The starting design is a 67-residue minibinder that lays one strand along the strands of its target, alpha-ketoglutarate decarboxylase from Flavobacteriales, and rests two helices beside it. All structures and binding effects here are computed, not measured.

Target: MKKFIFLFTLLTCSIIFSQESDTNFWENVQFGGSFGLGFGNNSTTIAIAPSAIYNFNPSFALGLGAGYQYAKRGDFKNNVFSSSLLSFYNPIPEVQISAEFEQLFVNRTLGNIKDNFSYPALYLGAAYRVGRNISIGFRYDVLFDENQSIYGSAISPVFRVFF

Starting design: DDPKHYVDVYTKNEDDLVPALAIAIAILEAASGDDDDAKEDLEILKQLLKIAKQFKKLKKKLKKKKN

In silico complex, binder last:
Amino acid sequence: MKKFIFLFTLLTCSIIFSQESDTNFWENVQFGGSFGLGFGNNSTTIAIAPSAIYNFNPSFALGLGAGYQYAKRGDFKNNVFSSSLLSFYNPIPEVQISAEFEQLFVNRTLGNIKDNFSYPALYLGAAYRVGRNISIGFRYDVLFDENQSIYGSAISPVFRVFF
Amino acid sequence: DDPKHYVDVYTKNEDDLVPALAIAIAILEAASGDDDDAKEDLEILKQLLKIAKQFKKLKKKLKKKKN
Repeated sequence: MKKFIFLFTLLTCSIIFSQESDTNFWENVQFGGSFGLGFGNNSTTIAIAPSAIYNFNPSFALGLGAGYQYAKRGDFKNNVFSSSLLSFYNPIPEVQISAEFEQLFVNRTLGNIKDNFSYPALYLGAAYRVGRNISIGFRYDVLFDENQSIYGSAISPVFRVFF
Repeated sequence: DDPKHYVDVYTKNEDDLVPALAIAIAILEAASGDDDDAKEDLEILKQLLKIAKQFKKLKKKLKKKKN
């Protein structure tokens, strides 16, 4: 259990440090994130999720992310923290397929009543590069549960900007 | 070139893409300045924003006719 996590961490660190020859670790790291907005009648959602990905080669990357979301609907207020594991695969440079695991931790309040719960999400996505600095795509939450998810839909259109 | 940064912008309300497109445009404008390659990308996003605004208007009209 903890020994396996320790060995996985050591193995990951060893792989990273062994890339000393012609490539520095930080040259393969991309910093980025996501930003989400939703406005409706008597509702507001704002989300931000910084992330870092490591590009092993032009076709494959892995990453980590952490996020915060504030969602208000009527008198319900949700403060949401999350952590994410990201993977990206480009079968060709213009097409990116993604898998992202996100564990959400929700602190919900209604007046004086508080309810805390957590749930997982697993997003499968695809994006196509439509310009030099933009891609358009979507992601689908395959674990979406209408009764538990704080999101209104399993599908999220995505506009990706590179800079 | 150098490693690039990225930002994914998505809507929490899939029926209205206007806020997400507006933010994506703002990010690209802020990050790229007067870059000619970015001008083409910005025009693509601005056309998408125009379409999203027209679609939002149409949906509103259709809801009024139903009721």

The binder's strand, His5 to Thr11, pairs with target Phe31 to Leu37 on one side and target Phe159 to Phe163 on the other. Its first helix covers hydrophobic target residues including Leu37, Phe159 and Val161, and its second meets target Val130 to Ile134. Each mutant changes the incumbent, the best binder so far, and is compared with it.

## Mutant 1

Q: Is phenylalanine in place of His5, with isoleucine in place of Leu28, better, worse or a tie?

A: Far worse, by prediction. His5 hydrogen-bonds to the target's Phe31 backbone, and Leu28 touches its Val161. The mutant cannot be placed reliably, so the cause is unclear.

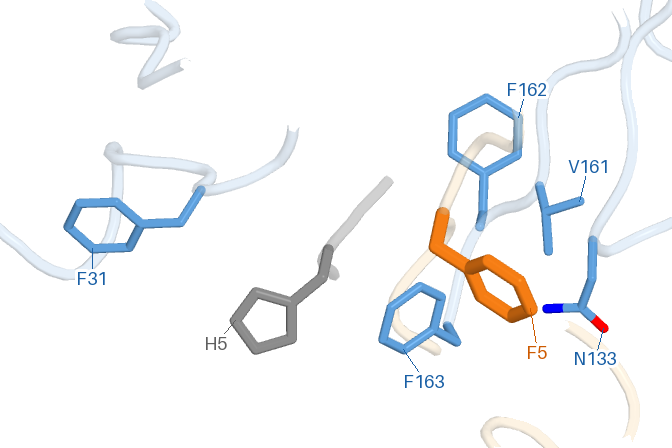
Phenylalanine (orange) in place of His5 (gray), overlaid on the earlier pose, with target Phe31 and Phe163 (blue). The close-ups each come from a single predicted structure, whose polar contacts are dashed; the text goes by what most predictions agree on, which may be fewer bonds.

## Mutant 2

Q: How do arginine in place of Glu14 and tryptophan in place of Leu48 look for binding?

A: Poor; predicted binding deteriorates sharply. Loop residue Glu14 hydrogen-bonds to target Ser153, and second-helix Leu48 grazes target Ile136. Reversed charge or added bulk could be responsible, but no dependable pose emerges.

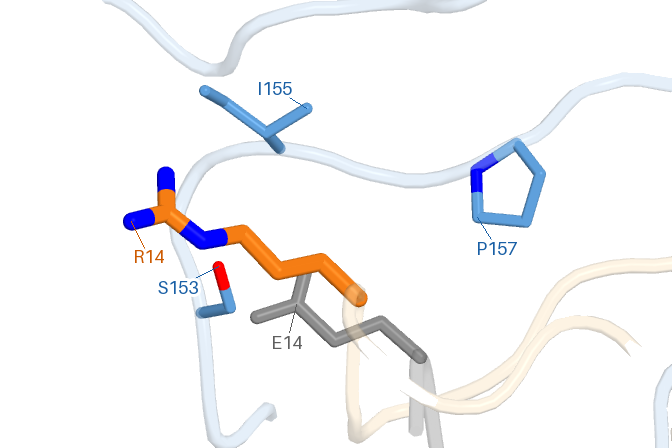
Arginine in place of Glu14, with target Ser153, Ile155 and Pro157.

## Mutant 3

Q: What happens to binding with histidine in place of Lys12?

A: It is predicted to rise, making this the incumbent. In the loop after the strand, lysine hydrogen-bonds to target Leu37, Gln69 and Tyr151. Histidine stays against Tyr151 and bonds to target Ser156 instead, while binder Thr11 gains backbone pairing with target Pro157. The compact ring may seat the strand's end better.

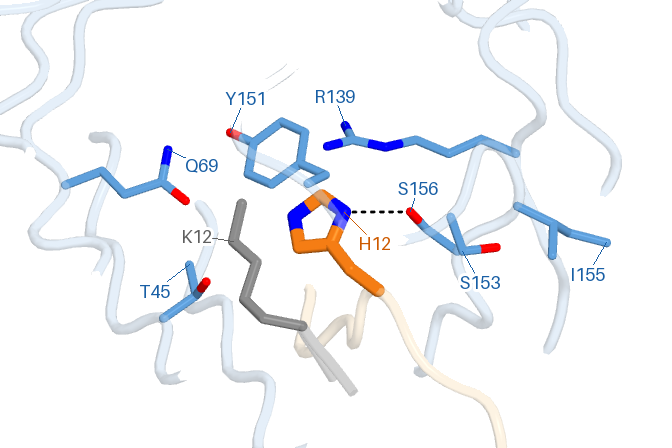
Histidine in place of Lys12, with target Gln69, Tyr151 and Ser156.

## Mutant 4

Q: Does leucine in place of Pro19 make a stronger or weaker candidate?

A: Neither; it is modelled as equivalent. Both side chains touch target Leu37 from the first helix. Leucine also reaches target Phe39, without displacing the incumbent.

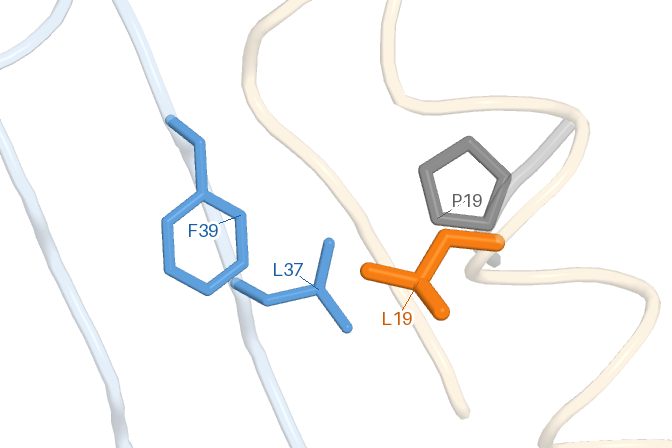
Leucine in place of Pro19, with target Leu37 and Phe39.

## Mutant 5

Q: Is binding better or worse with aspartate in place of Leu21 and methionine in place of Leu28?

A: Much worse, as computed. Methionine keeps target Val161 and adds target Asn133. Aspartate still meets target Phe159, and a charge against that hydrophobic ring is the likelier cost.

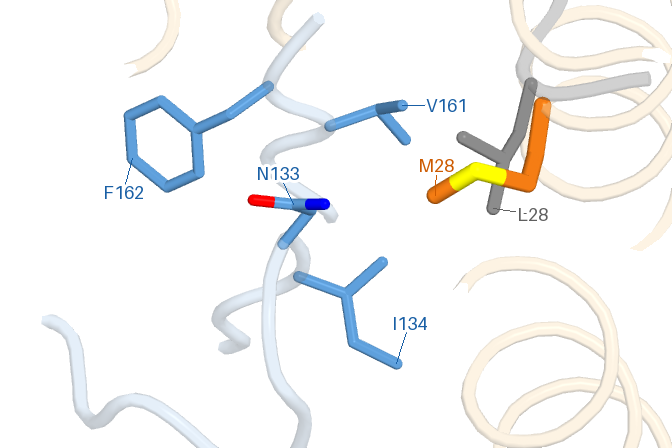
Methionine in place of Leu28, with target Asn133 and Val161.

## Mutant 6

Q: Which tag fits isoleucine in place of Tyr6 plus arginine in place of Leu21: better, worse or tie?

A: Worse, by a wide predicted margin, with no trustworthy pose. Tyr6 nestles among target Phe31, Ile53 and Phe162 and hydrogen-bonds to target Ser51. Losing that ring, or bringing charge to target Phe159, may explain it.

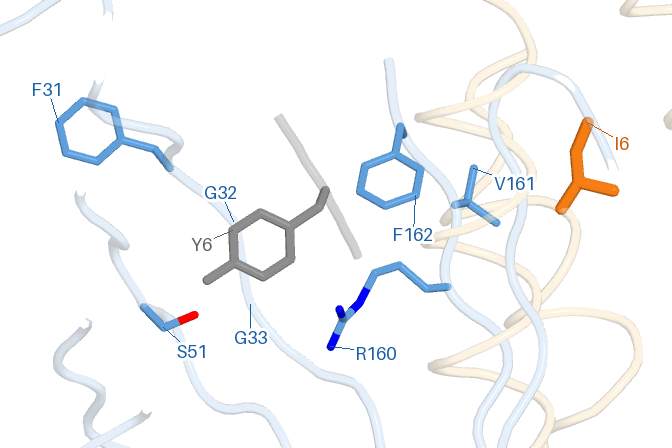
Isoleucine in place of Tyr6, overlaid on the earlier pose, with target Phe31, Ser51 and Phe162.

## Mutant 7

Q: How do threonine in place of Asp8 and tyrosine in place of Leu28 look?

A: Promising: predicted binding improves, and both join the incumbent. Threonine, well suited to strands, keeps the backbone pairing and trades a salt bridge with target Arg160 for a hydrogen bond. Tyrosine extends beyond target Val161 to target Asn133 and Ile134. Either change could supply the gain.

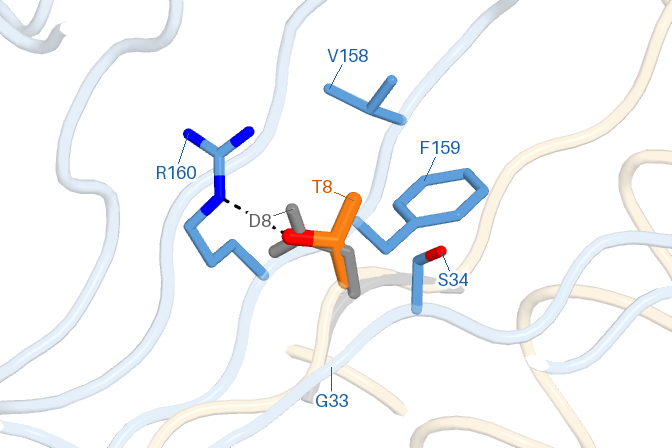
Threonine in place of Asp8, with target Ser34, Val158 and Arg160.

## Mutant 8

Q: What happens with glycine in place of Tyr6 and isoleucine in place of Val7?

A: Binding is expected to fall. Isoleucine adds contact with target Gly32 and Gly33, but glycine retains only a backbone bond to Gly33. Losing tyrosine's broad packing probably outweighs the addition.

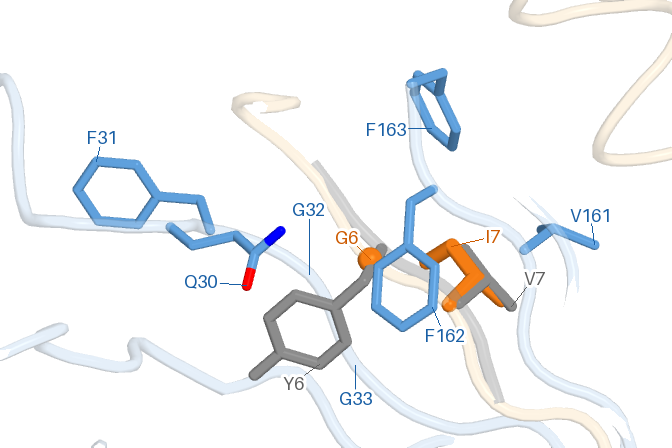
Glycine and isoleucine in place of Tyr6 and Val7, with target Gly32, Gly33 and Phe162.

## Mutant 9

Q: Is the candidate stronger or weaker with phenylalanine in place of Leu45?

A: Neither, by prediction, so the incumbent stays. This second-helix ring keeps leucine's contact with target Ile134 and adds target Val161, to no evident benefit.

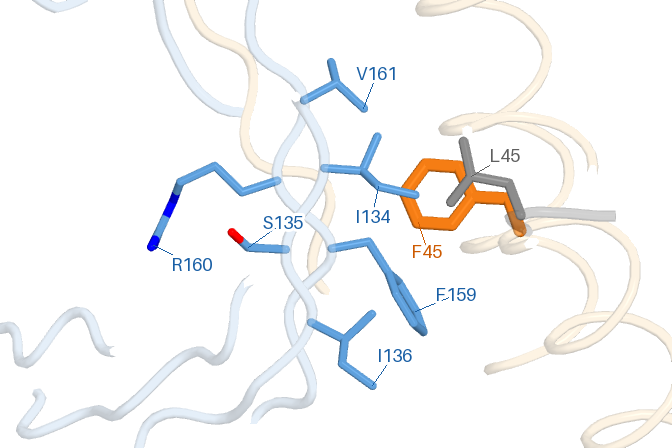
Phenylalanine in place of Leu45, with target Ile134 and Val161.

## Mutant 10

Q: Is binding better or worse with leucine in place of Ala24 and methionine in place of Ile27?

A: Worse, in the model. Leucine presses on target Phe159 and Val161, which alanine only brushes, while methionine loses isoleucine's faint contacts. Binder Ala20 leaves target Phe159, suggesting that extra bulk shifts the first helix.

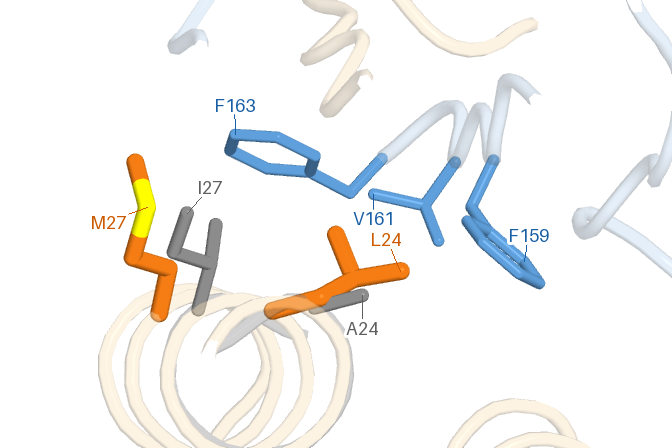
Leucine and methionine in place of Ala24 and Ile27, with target Phe159, Val161 and Phe163.

## Mutant 11

Q: Better, worse or tie: phenylalanine in place of Tyr10, with glycine in place of His12?

A: Predicted to be far worse. Phenylalanine keeps the strand pairing and most of tyrosine's packing. Glycine gains a backbone bond to target Leu37 but loses histidine's hold on target Tyr151 and Ser156. That loss may dominate, though the missing hydroxyl could also matter.

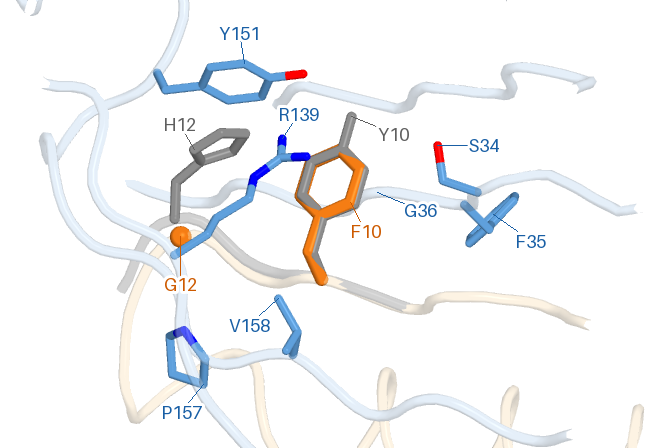
Phenylalanine and glycine in place of Tyr10 and His12, with target Phe35, Arg139 and Tyr151.

## Mutant 12

Q: How does binding look with arginine in place of Tyr6 and lysine in place of Leu17?

A: Poor; it drops steeply in prediction, and the pose is uncertain. Leu17 lies on target Pro157 and Phe159, and Tyr6 also has hydrophobic neighbors, so both sites plausibly resist charge.

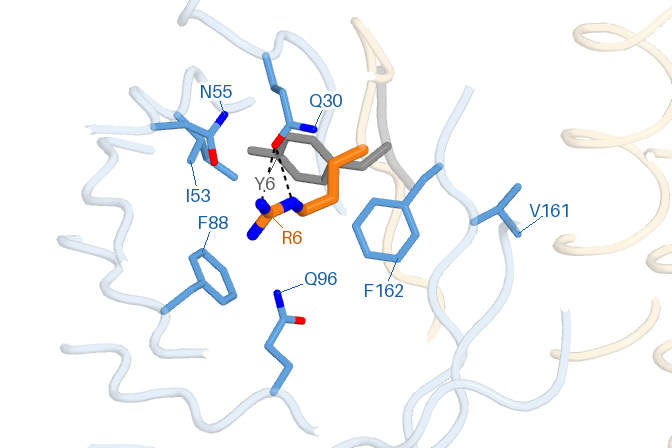
Arginine in place of Tyr6, with target Gln30, Ile53 and Phe162.

## Mutant 13

Q: What happens with arginine in place of both Pro3 and Ala24?

A: Computed binding plunges, without a reliable placement. Pro3, just before the strand, rests on target Phe162 and Phe163. That packing may be lost, and position 24 may lack room for a long, charged side chain.

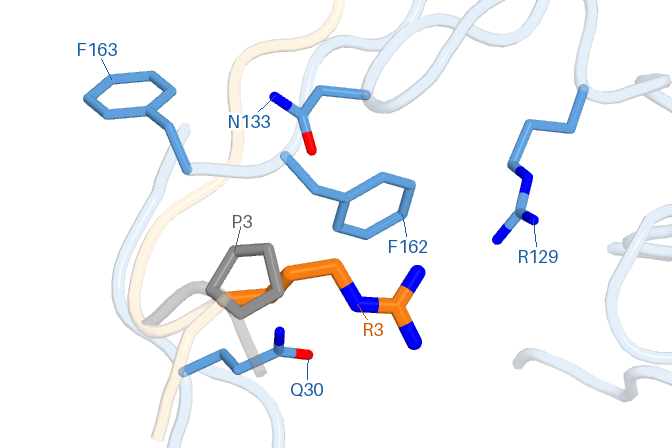
Arginine in place of Pro3, with target Gln30, Phe162 and Phe163.

## Mutant 14

Q: Would histidine in place of Asp41 give a stronger or weaker candidate?

A: Neither; the predictions are similar and the incumbent stays. Histidine gives up this second-helix aspartate's hydrogen bonds to the target's Arg132 and Asn133 backbone and leans on its Asn133 and Ile134. A new salt bridge from binder Asp2 to target Arg132 may compensate.

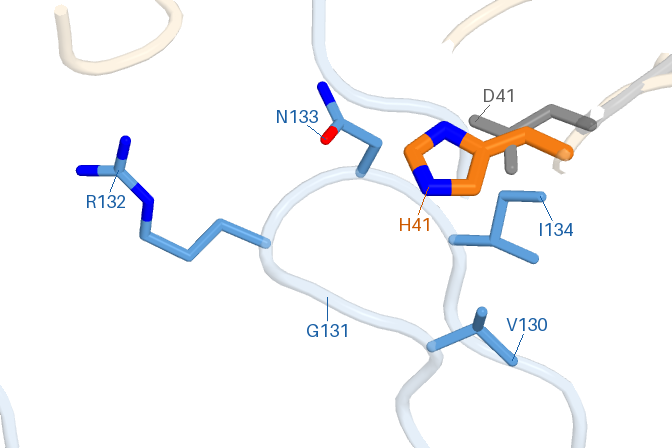
Histidine in place of Asp41, with target Arg132, Asn133 and Ile134.

## Mutant 15

Q: Is binding better or worse with serine in place of Asp1 and asparagine in place of Asp16?

A: Better, as predicted, and both enter the incumbent. Position 1 has no lasting target contact either way. In the loop, asparagine keeps aspartate's contacts with target Gly38 and Phe39 and adds target Leu37, while binder Asn13 gains a bond to the target's Phe39 backbone. A neutral amide may suit this hydrophobic patch, though neither change is tested alone.

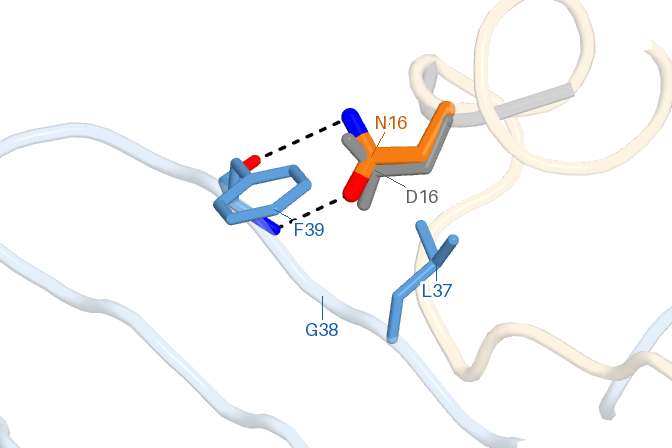
Asparagine in place of Asp16, with target Leu37, Gly38 and Phe39.

## Mutant 16

Q: Does valine in place of Tyr10, with lysine in place of Ala20, rate better, worse or a tie?

A: Far worse, by computation, with no settled pose. Tyr10 spans target Ser34 to Gly36 and Val158, and Ala20 faces target Phe159. Valine may cover too little, and lysine may be too large and polar.

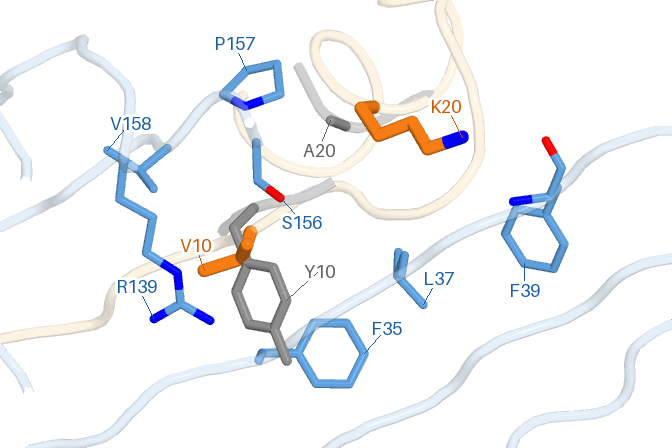
Valine and lysine in place of Tyr10 and Ala20, with target Phe35, Leu37 and Val158.

## What the target wants

The best design is mutant 15, predicted to bind far better than the start. It carries Ser1, Thr8, His12, Asn16 and Tyr28.

Final design: SDPKHYVTVYTHNEDNLVPALAIAIAIYEAASGDDDDAKEDLEILKQLLKIAKQFKKLKKKLKKKKN

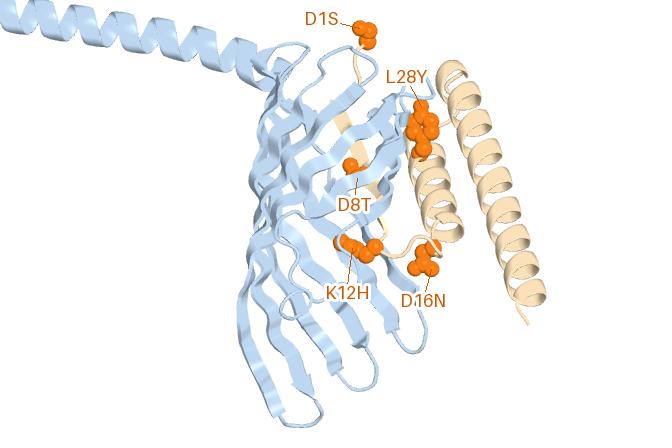
The final complex, target pale blue and binder pale orange, with changed side chains as orange spheres.

The predictions favor a binder strand paired along both edges, with tyrosines at 6 and 10 for broad packing and histidine at 12 against target Tyr151 and Ser156. Threonine at 8 and tyrosine at 28 are favored together, as are neutral residues at 1 and 16. Facing target Phe159, the preferred helix keeps leucines at 17 and 21 and small alanines at 20 and 24.

The predictions argue against charge on that helix face, bulk at 24, and removing the rings at 6, 10 or 12, although these warnings all come from paired changes. Larger hydrophobic side chains at 19 or 45 add contact but no clear predicted gain.